How does a helical binder grip a surface made mostly of loops and rich in proline? Proline rings offer small nonpolar faces and no backbone NH, so a binder must fit them by shape while accommodating the aromatic and polar groups nearby. That is the problem posed by this site on OV-16 antigen, variant 2, from Basidiobolus meristosporus CBS 931.73. All complexes here are modeled, and the binding outcomes drawn from them are predictions, not measurements.

Target sequence: MQSIKQAFTKAGIIPDVLQDTANATLLKVVYPGGKAVNLGEELSVEETQKQPEVHVDAKGDEKYTLIMSDPDAPSRKNPTLGEWRHWVVGNITGNDISKADAVTSYFGPAPPPGTGLHRYIFMLYQQNGAIPYEKLPEDPSQRGNFKTSDFVKQHNLKLVAANYFEAENKN

Starting minibinder, 82 residues: EEEEEEEEELEEEEEMYEAALRQVRKLRRRLRRRREEDPGSEEFAAARRQLEKRYAFMRLVARVMRRRIRRRRRRRRRRRRR

The predicted pose of the binder on its target:
Amino acid sequence: MQSIKQAFTKAGIIPDVLQDTANATLLKVVYPGGKAVNLGEELSVEETQKQPEVHVDAKGDEKYTLIMSDPDAPSRKNPTLGEWRHWVVGNITGNDISKADAVTSYFGPAPPPGTGLHRYIFMLYQQNGAIPYEKLPEDPSQRGNFKTSDFVKQHNLKLVAANYFEAENKN
Amino acid sequence: EEEEEEEEELEEEEEMYEAALRQVRKLRRRLRRRREEDPGSEEFAAARRQLEKRYAFMRLVARVMRRRIRRRRRRRRRRRRR
Repeated sequence: MQSIKQAFTKAGIIPDVLQDTANATLLKVVYPGGKAVNLGEELSVEETQKQPEVHVDAKGDEKYTLIMSDPDAPSRKNPTLGEWRHWVVGNITGNDISKADAVTSYFGPAPPPGTGLHRYIFMLYQQNGAIPYEKLPEDPSQRGNFKTSDFVKQHNLKLVAANYFEAENKN
Repeated sequence: EEEEEEEEELEEEEEMYEAALRQVRKLRRRLRRRREEDPGSEEFAAARRQLEKRYAFMRLVARVMRRRIRRRRRRRRRRRRR
């Protein structure tokens, strides 16, 4: 079984989005219909339109932040809108993330036709206490050019789990 | 050789742009069809809102691609005049 660090390095997620995965574990993410995210395996655009279940191994009173981004918008070759912010959830305390703070609501993959595979990356961070997050803009025109590294530094977040899948518009 | 690679990349970007335009037209047509169907359920309303978001995103993508293509074409024309 390939380590997360090896998979993310081979996929270019290190260094395109993350500097390192440190001791991060595999984040369990399951879309409706039992479609699990598994370290770069392809999922269809159609399978990923609704918000997935995310299994958080919450410890004690710790709170977590989930980020889902696509660095490859509009294409991996010319990613002028990347990272594109698909989902951000703060102050997570357990598996029912619907009760946590939706900083940016889920927007399913929408890769443009002819742009090839896009990487859709899930990153779970441990917070240092509760964070009174301000909501980020929801409009598609304001979700581009997100900097995960800046957001993580701003809020002093520590990566604890990650996963990713690839998808493309075959039409 | 370097100029040939740049030309090939521009052609690829132009093809992606044309594909994005076709997708914009398809999404616009789907939106018109959904408005004509008029199902009153919350399920259909949610699906329509999602389609609207996809349409808006694809229009943004097309604009970004067009802007980049125009910039690269201007640079190429300037080099050829020299």

The binder meets the target with two helices. On helix 1, E12 forms a salt bridge with target K77, while M16, A19 and Q23 cover the target's P113 to T115 loop. On helix 2, K53 lies against target F107, and F57 against target W84, A110 and P140. Binder M58, L60, V61, V64 and M65 continue this nonpolar face, and R54 and R68 hydrogen-bond to target Q49 and N78, respectively.

Every mutation is in the binder. Each trial is compared with the reference, the best design so far, initially the starting sequence.

## Trial 1: K53M

K53M outperforms the reference in silico. The lysine rests against target F107; methionine keeps that contact and also reaches target P140, as binder A56 now does. An uncharged side chain plausibly suits the space between an aromatic ring and a proline, where lysine's charge would be partly cut off from water. K53M is carried forward.

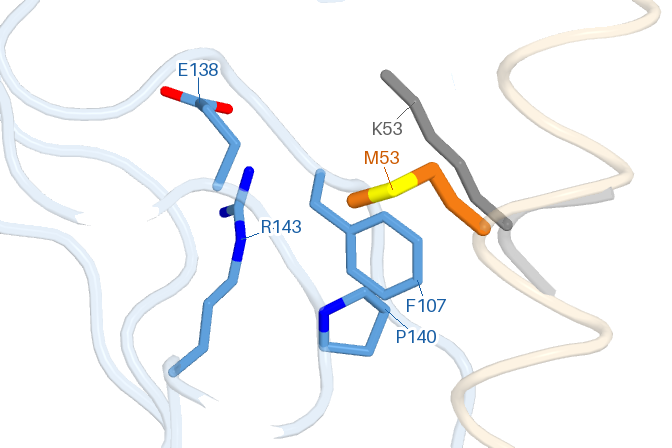
K53M, with the old side chain in gray, the new one in orange, and target F107, E138, P140 and R143 in blue. Each close-up shows one of several predicted models, with close polar atoms joined by dashes; the discussion ignores those that don't recur across predictions.

## Trial 2: E12Y+R68K

E12Y+R68K underperforms in silico and is dropped. Tyrosine 12 leans on target K77 but cannot reproduce glutamate's salt bridge, and binder M16 loses its hold on target G114 and T115. Lysine 68 stays against target N78 and adds a hydrogen bond to it. A loosening of helix 1 may outweigh that gain, although the mutations' separate effects are unknown.

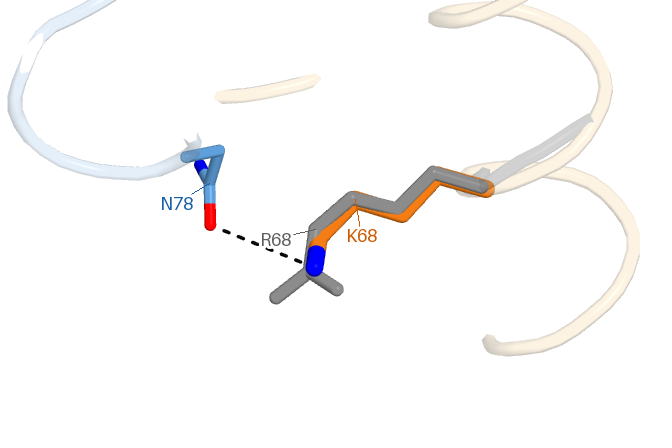
R68K beside target N78.

## Trial 3: M53D+L60W

With M53D+L60W, the design underperforms in silico by a wide margin. In the reference, M53 touches target F107 and P140, and L60 touches target L81. The variant cannot be placed reliably on the target, so its contacts are unknown. Aspartate would bring charge to a nonpolar patch, and tryptophan may be too bulky for leucine's place. Either could be responsible, and neither is kept.

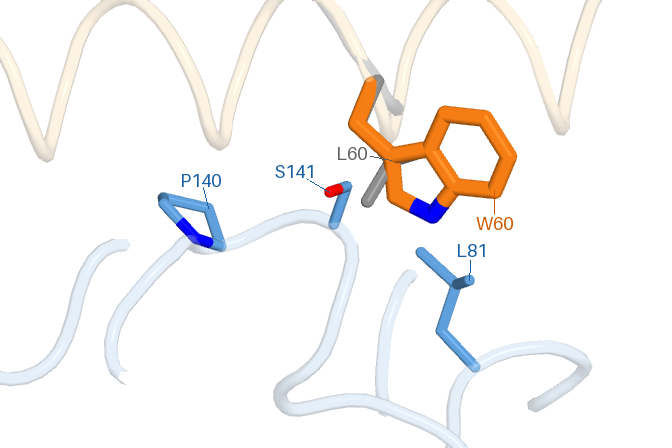
L60W, with the variant superimposed on the reference pose, near target L81, P140 and S141.

## Trial 4: E12Y+R68Y

E12Y+R68Y roughly matches the reference in silico, so the reference stands. Tyrosine 12 exchanges the salt bridge to target K77 for a hydrogen bond to the backbone of target G114. Tyrosine 68 lies against target N78 as arginine does, and binder Q50 gains a hydrogen bond to target Q49. The salt bridge thus appears replaceable, perhaps because other polar contacts compensate.

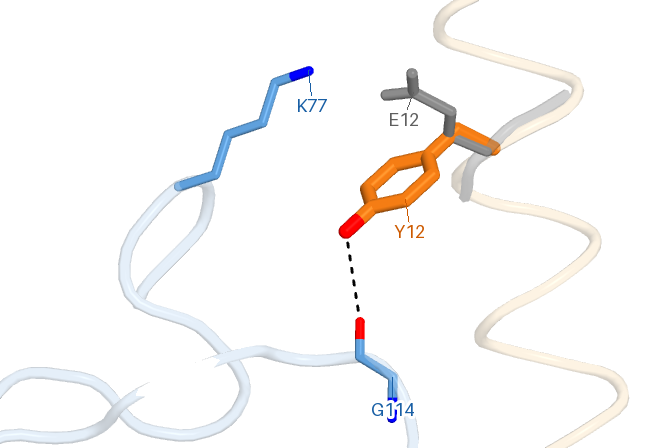
E12Y with target K77 and G114.

## Trial 5: R54Q+M58F

The pair R54Q+M58F makes no appreciable difference in silico and is not adopted. Glutamine 54 retains arginine's contact with target F107 and hydrogen-bonds to target Q49. At position 58, methionine covers target P112 and P113, whereas phenylalanine covers A110 and P112. Binder Q50 also bonds to target Q49, and binder F57 reaches target F107. Added contacts need not improve predicted binding.

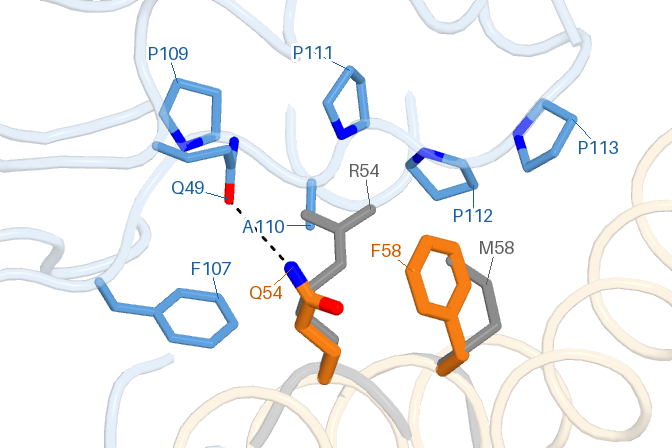
R54Q+M58F among target Q49, F107 and the stretch from P109 to P113.

## Trial 6: Q23D+L60M

Q23D+L60M underperforms the reference in silico and is set aside. Aspartate 23 remains on target P113 and adds a hydrogen bond to target N169; methionine 60, like leucine, meets target L81. Binder F57 and M65 pick up target F107 and P112, respectively, while binder R54 leaves F107. These contacts do not readily explain the decline. Possible costs are a charge beside proline and the ordering of a more flexible side chain.

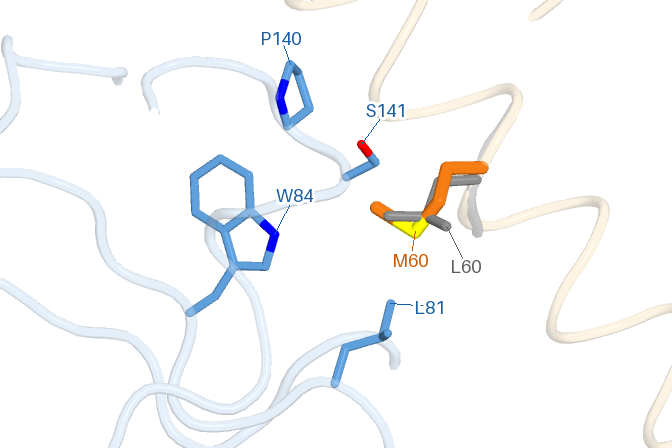
L60M near target L81, W84, P140 and S141.

## Trial 7: R54Q

On its own, R54Q greatly underperforms in silico, and the arginine stays. Arginine 54 lies along target F107, but glutamine only grazes target P113, suggesting that the binder has shifted. The same mutation is tolerated alongside M58F in trial 5, so arginine is not indispensable. Phenylalanine 58 may steady a pose that glutamine cannot otherwise maintain.

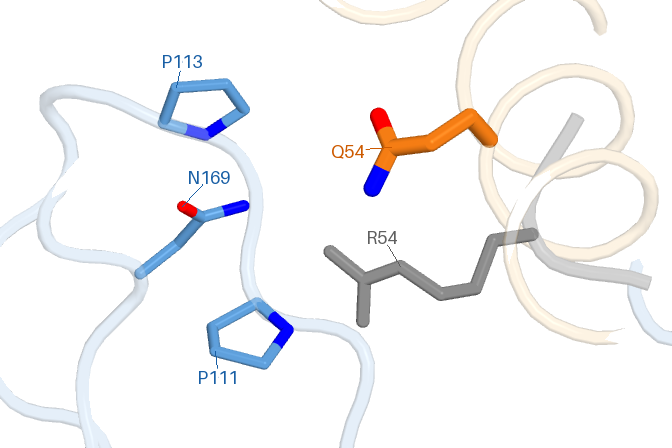
R54Q, with the reference binder superimposed on the new pose, near target P111, P113 and N169.

## Trial 8: F57Y

F57Y performs about level with the reference in silico and is not retained. Tyrosine preserves phenylalanine's contacts with target W84, A110 and P140 and adds target F107. The shared aromatic ring probably does the work, with the hydroxyl accommodated at no evident benefit.

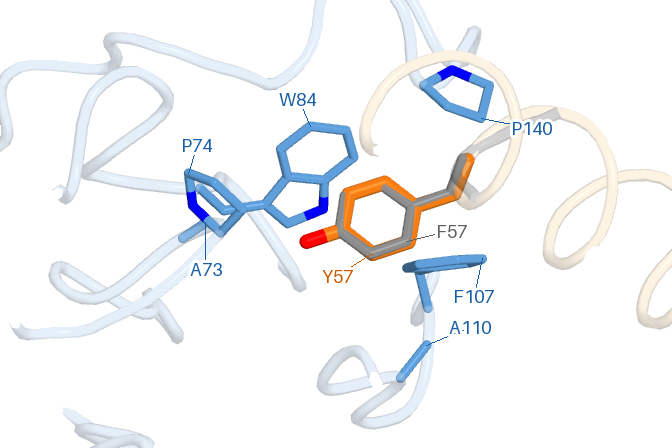
F57Y surrounded by target residues including W84, F107, A110 and P140.

## Trial 9: E12I+A20G

E12I+A20G underperforms heavily in silico and is discarded. Isoleucine 12 loses the salt bridge to target K77 and finds no stable partner. Position 20 only brushes target P113, whether alanine or glycine. Unlike tyrosine in trial 4, isoleucine offers no substitute polar contact, and glycine tends to destabilize helices, so both mutations could contribute.

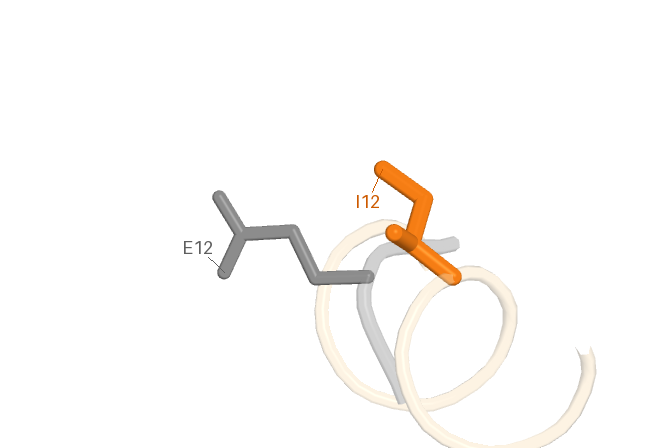
E12I, with the reference binder superimposed on the new pose and no target residue near enough to draw.

## Trial 10: L60I+M65F

L60I+M65F outperforms the reference in silico. Leucine 60 contacts target L81, whereas isoleucine settles against target P140 and S141. Methionine 65 only skims target P74 and T115, whereas phenylalanine sits against P74. Binder R68 also gains hydrogen bonds to target T80 and the backbone of target N78.

Aromatic faces pair well with proline rings, and the altered packing may seat this part of helix 2 more snugly. The credit belongs to the pair, since neither mutation is tested alone. Both join K53M in the reference.

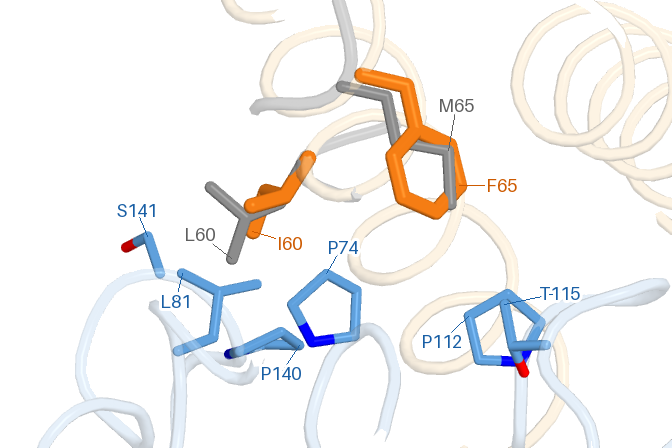
L60I+M65F with target P74, L81, P112, T115, P140 and S141.

## Trial 11: I60M+F65W

The variant I60M+F65W underperforms the new reference in silico by a large margin and is rejected. Methionine 60 keeps isoleucine's contacts with target P140 and S141, and tryptophan 65 spreads beyond target P74 to P112 and T115. However, binder R68 loses its packing and hydrogen bonding at target N78 and its bond to T80. The larger ring may push the helix away from that loop, though methionine could share the blame.

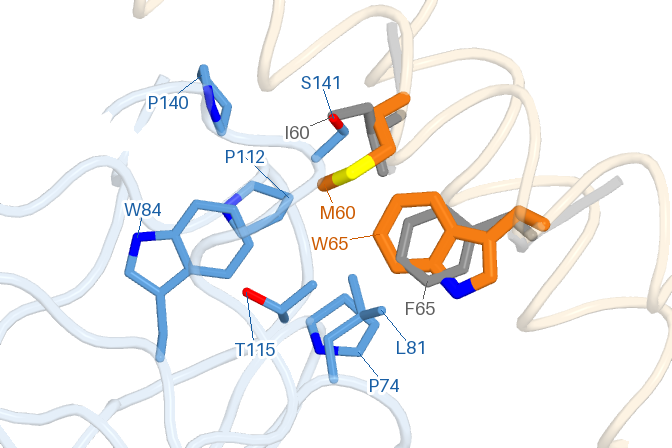
I60M+F65W near target residues including P74, P112, T115, P140 and S141.

## Trial 12: Q50N+F57Y

Q50N+F57Y leaves performance in silico essentially unchanged, and the reference remains. Glutamine 50 hydrogen-bonds to the backbone of target Q49; asparagine, a methylene shorter, makes only glancing contact with target Q49 and F107. Tyrosine 57 keeps target W84 and A110 and adds P140. From this trial alone, the mutations could be individually neutral or could cancel.

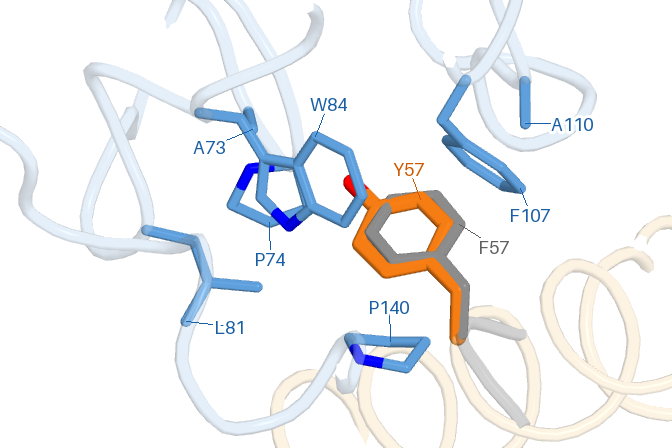
F57Y with nearby target residues, including L81, W84, A110 and P140.

## Trial 13: M16Q+F57Y

In silico, M16Q+F57Y is on a par with the reference and is not carried forward. Methionine 16 rests on target G114 and T115, while glutamine hydrogen-bonds to the G114 backbone, which glycine leaves accessible. Tyrosine 57 again adds target P140, and binder F65 reaches target P112, but binder R68 loses its hydrogen bonds to target N78 and T80. Gains may offset losses, and losing those bonds is probably not the whole explanation for trial 11.

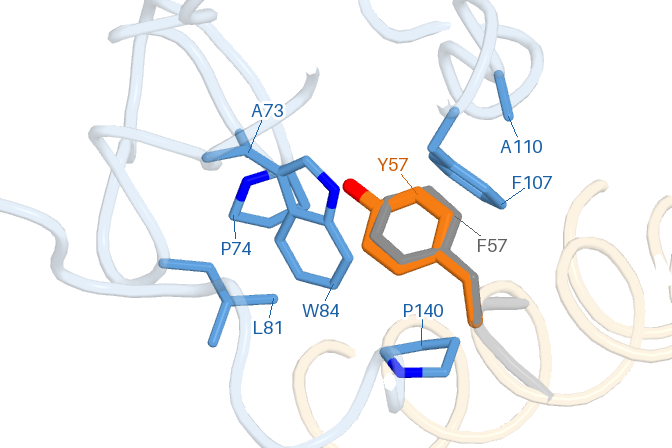
F57Y amid target residues including P74, W84, A110 and P140.

## Trial 14: F57Y

F57Y alone neither outperforms nor underperforms the reference noticeably in silico, so phenylalanine stays. Tyrosine adds target P140 to the existing contacts with W84 and A110, and binder F65 gains target P112. As in trial 8, either ring seems to serve, which argues against a hidden benefit from tyrosine in trials 12 and 13.

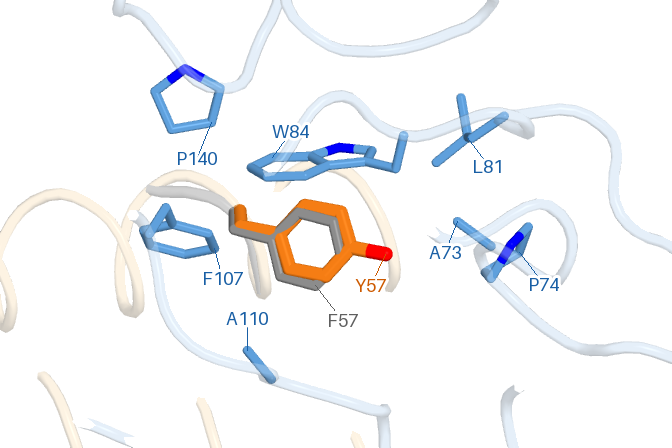
F57Y facing target A73, P74, L81, W84, F107, A110 and P140.

## Trial 15: Q50N

Q50N by itself comes out about even in silico and is not kept. Glutamine's hydrogen bond to the backbone of target Q49 disappears, and asparagine scarcely reaches target F107. That bond appears to contribute little, as is common when water can satisfy the same groups.

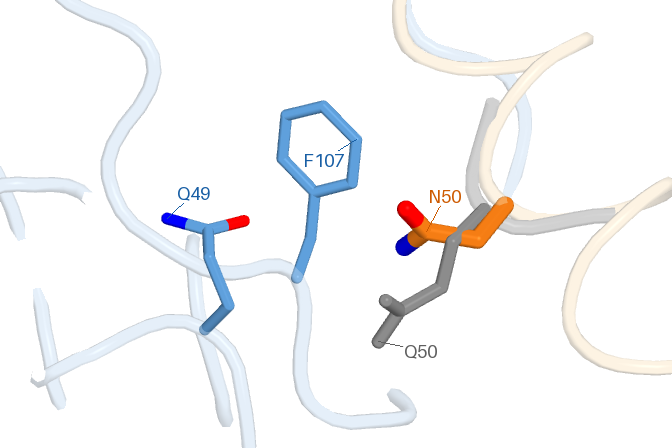
Q50N beside target Q49 and F107.

## Trial 16: M53A

M53A roughly ties with the reference in silico, and methionine is retained. Alanine still touches target F107 but gives up P140. This refines the lesson of trial 1: if so small a side chain suffices here, the earlier gain probably owes more to removing lysine than to reaching target P140.

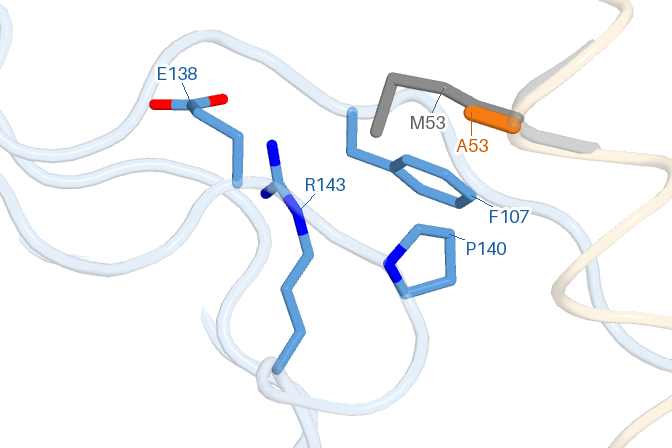
M53A with target F107, E138, P140 and R143.

## The resulting design

The best design overall is K53M+L60I+M65F, from trial 10. It far outperforms the starting design in silico, and its interface is modeled with confidence.

Final sequence: EEEEEEEEELEEEEEMYEAALRQVRKLRRRLRRRREEDPGSEEFAAARRQLEMRYAFMRIVARVFRRRIRRRRRRRRRRRRR

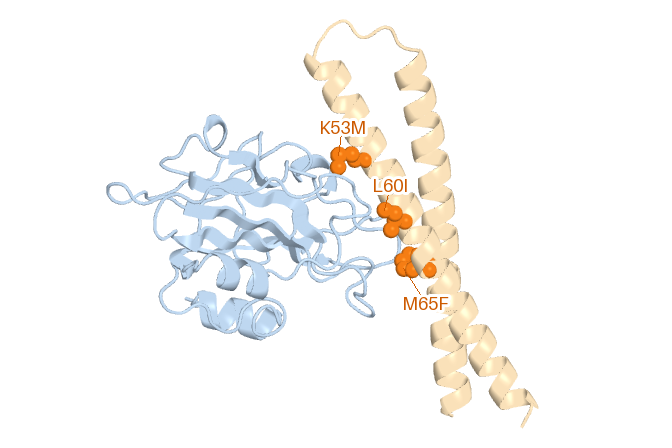
The final complex, with the target in pale blue, the binder in pale orange, and the side chains of K53M+L60I+M65F as orange spheres.

## What this target wants

The predictions favor a nonpolar face on binder helix 2. Position 53 suits an uncharged residue, methionine or alanine, against target F107, and position 57 takes phenylalanine or tyrosine against target W84 and A110. Isoleucine 60 and phenylalanine 65 are favored together, meeting target P140 and P74, respectively. Binder M58, V61 and V64 complete the face over target P74, L81, P112 and P113, although the valines are untested.

Polar contacts border this face: binder E12 with target K77, binder R54 with target Q49 while also lying on F107, and binder R68 with target N78 and T80. Each can be replaced in a particular combination, but without predicted gain. Binder Q50 tolerates asparagine, and M16 tolerates glutamine alongside F57Y.

The predictions disfavor lysine at position 53 and R54Q without M58F. They also disfavor M53D+L60W, I60M+F65W and E12I+A20G strongly, and Q23D+L60M and E12Y+R68K less severely. These pairs suggest avoiding charge against the nonpolar patches, tryptophan's bulk at positions 60 and 65, and changes that loosen helix 1.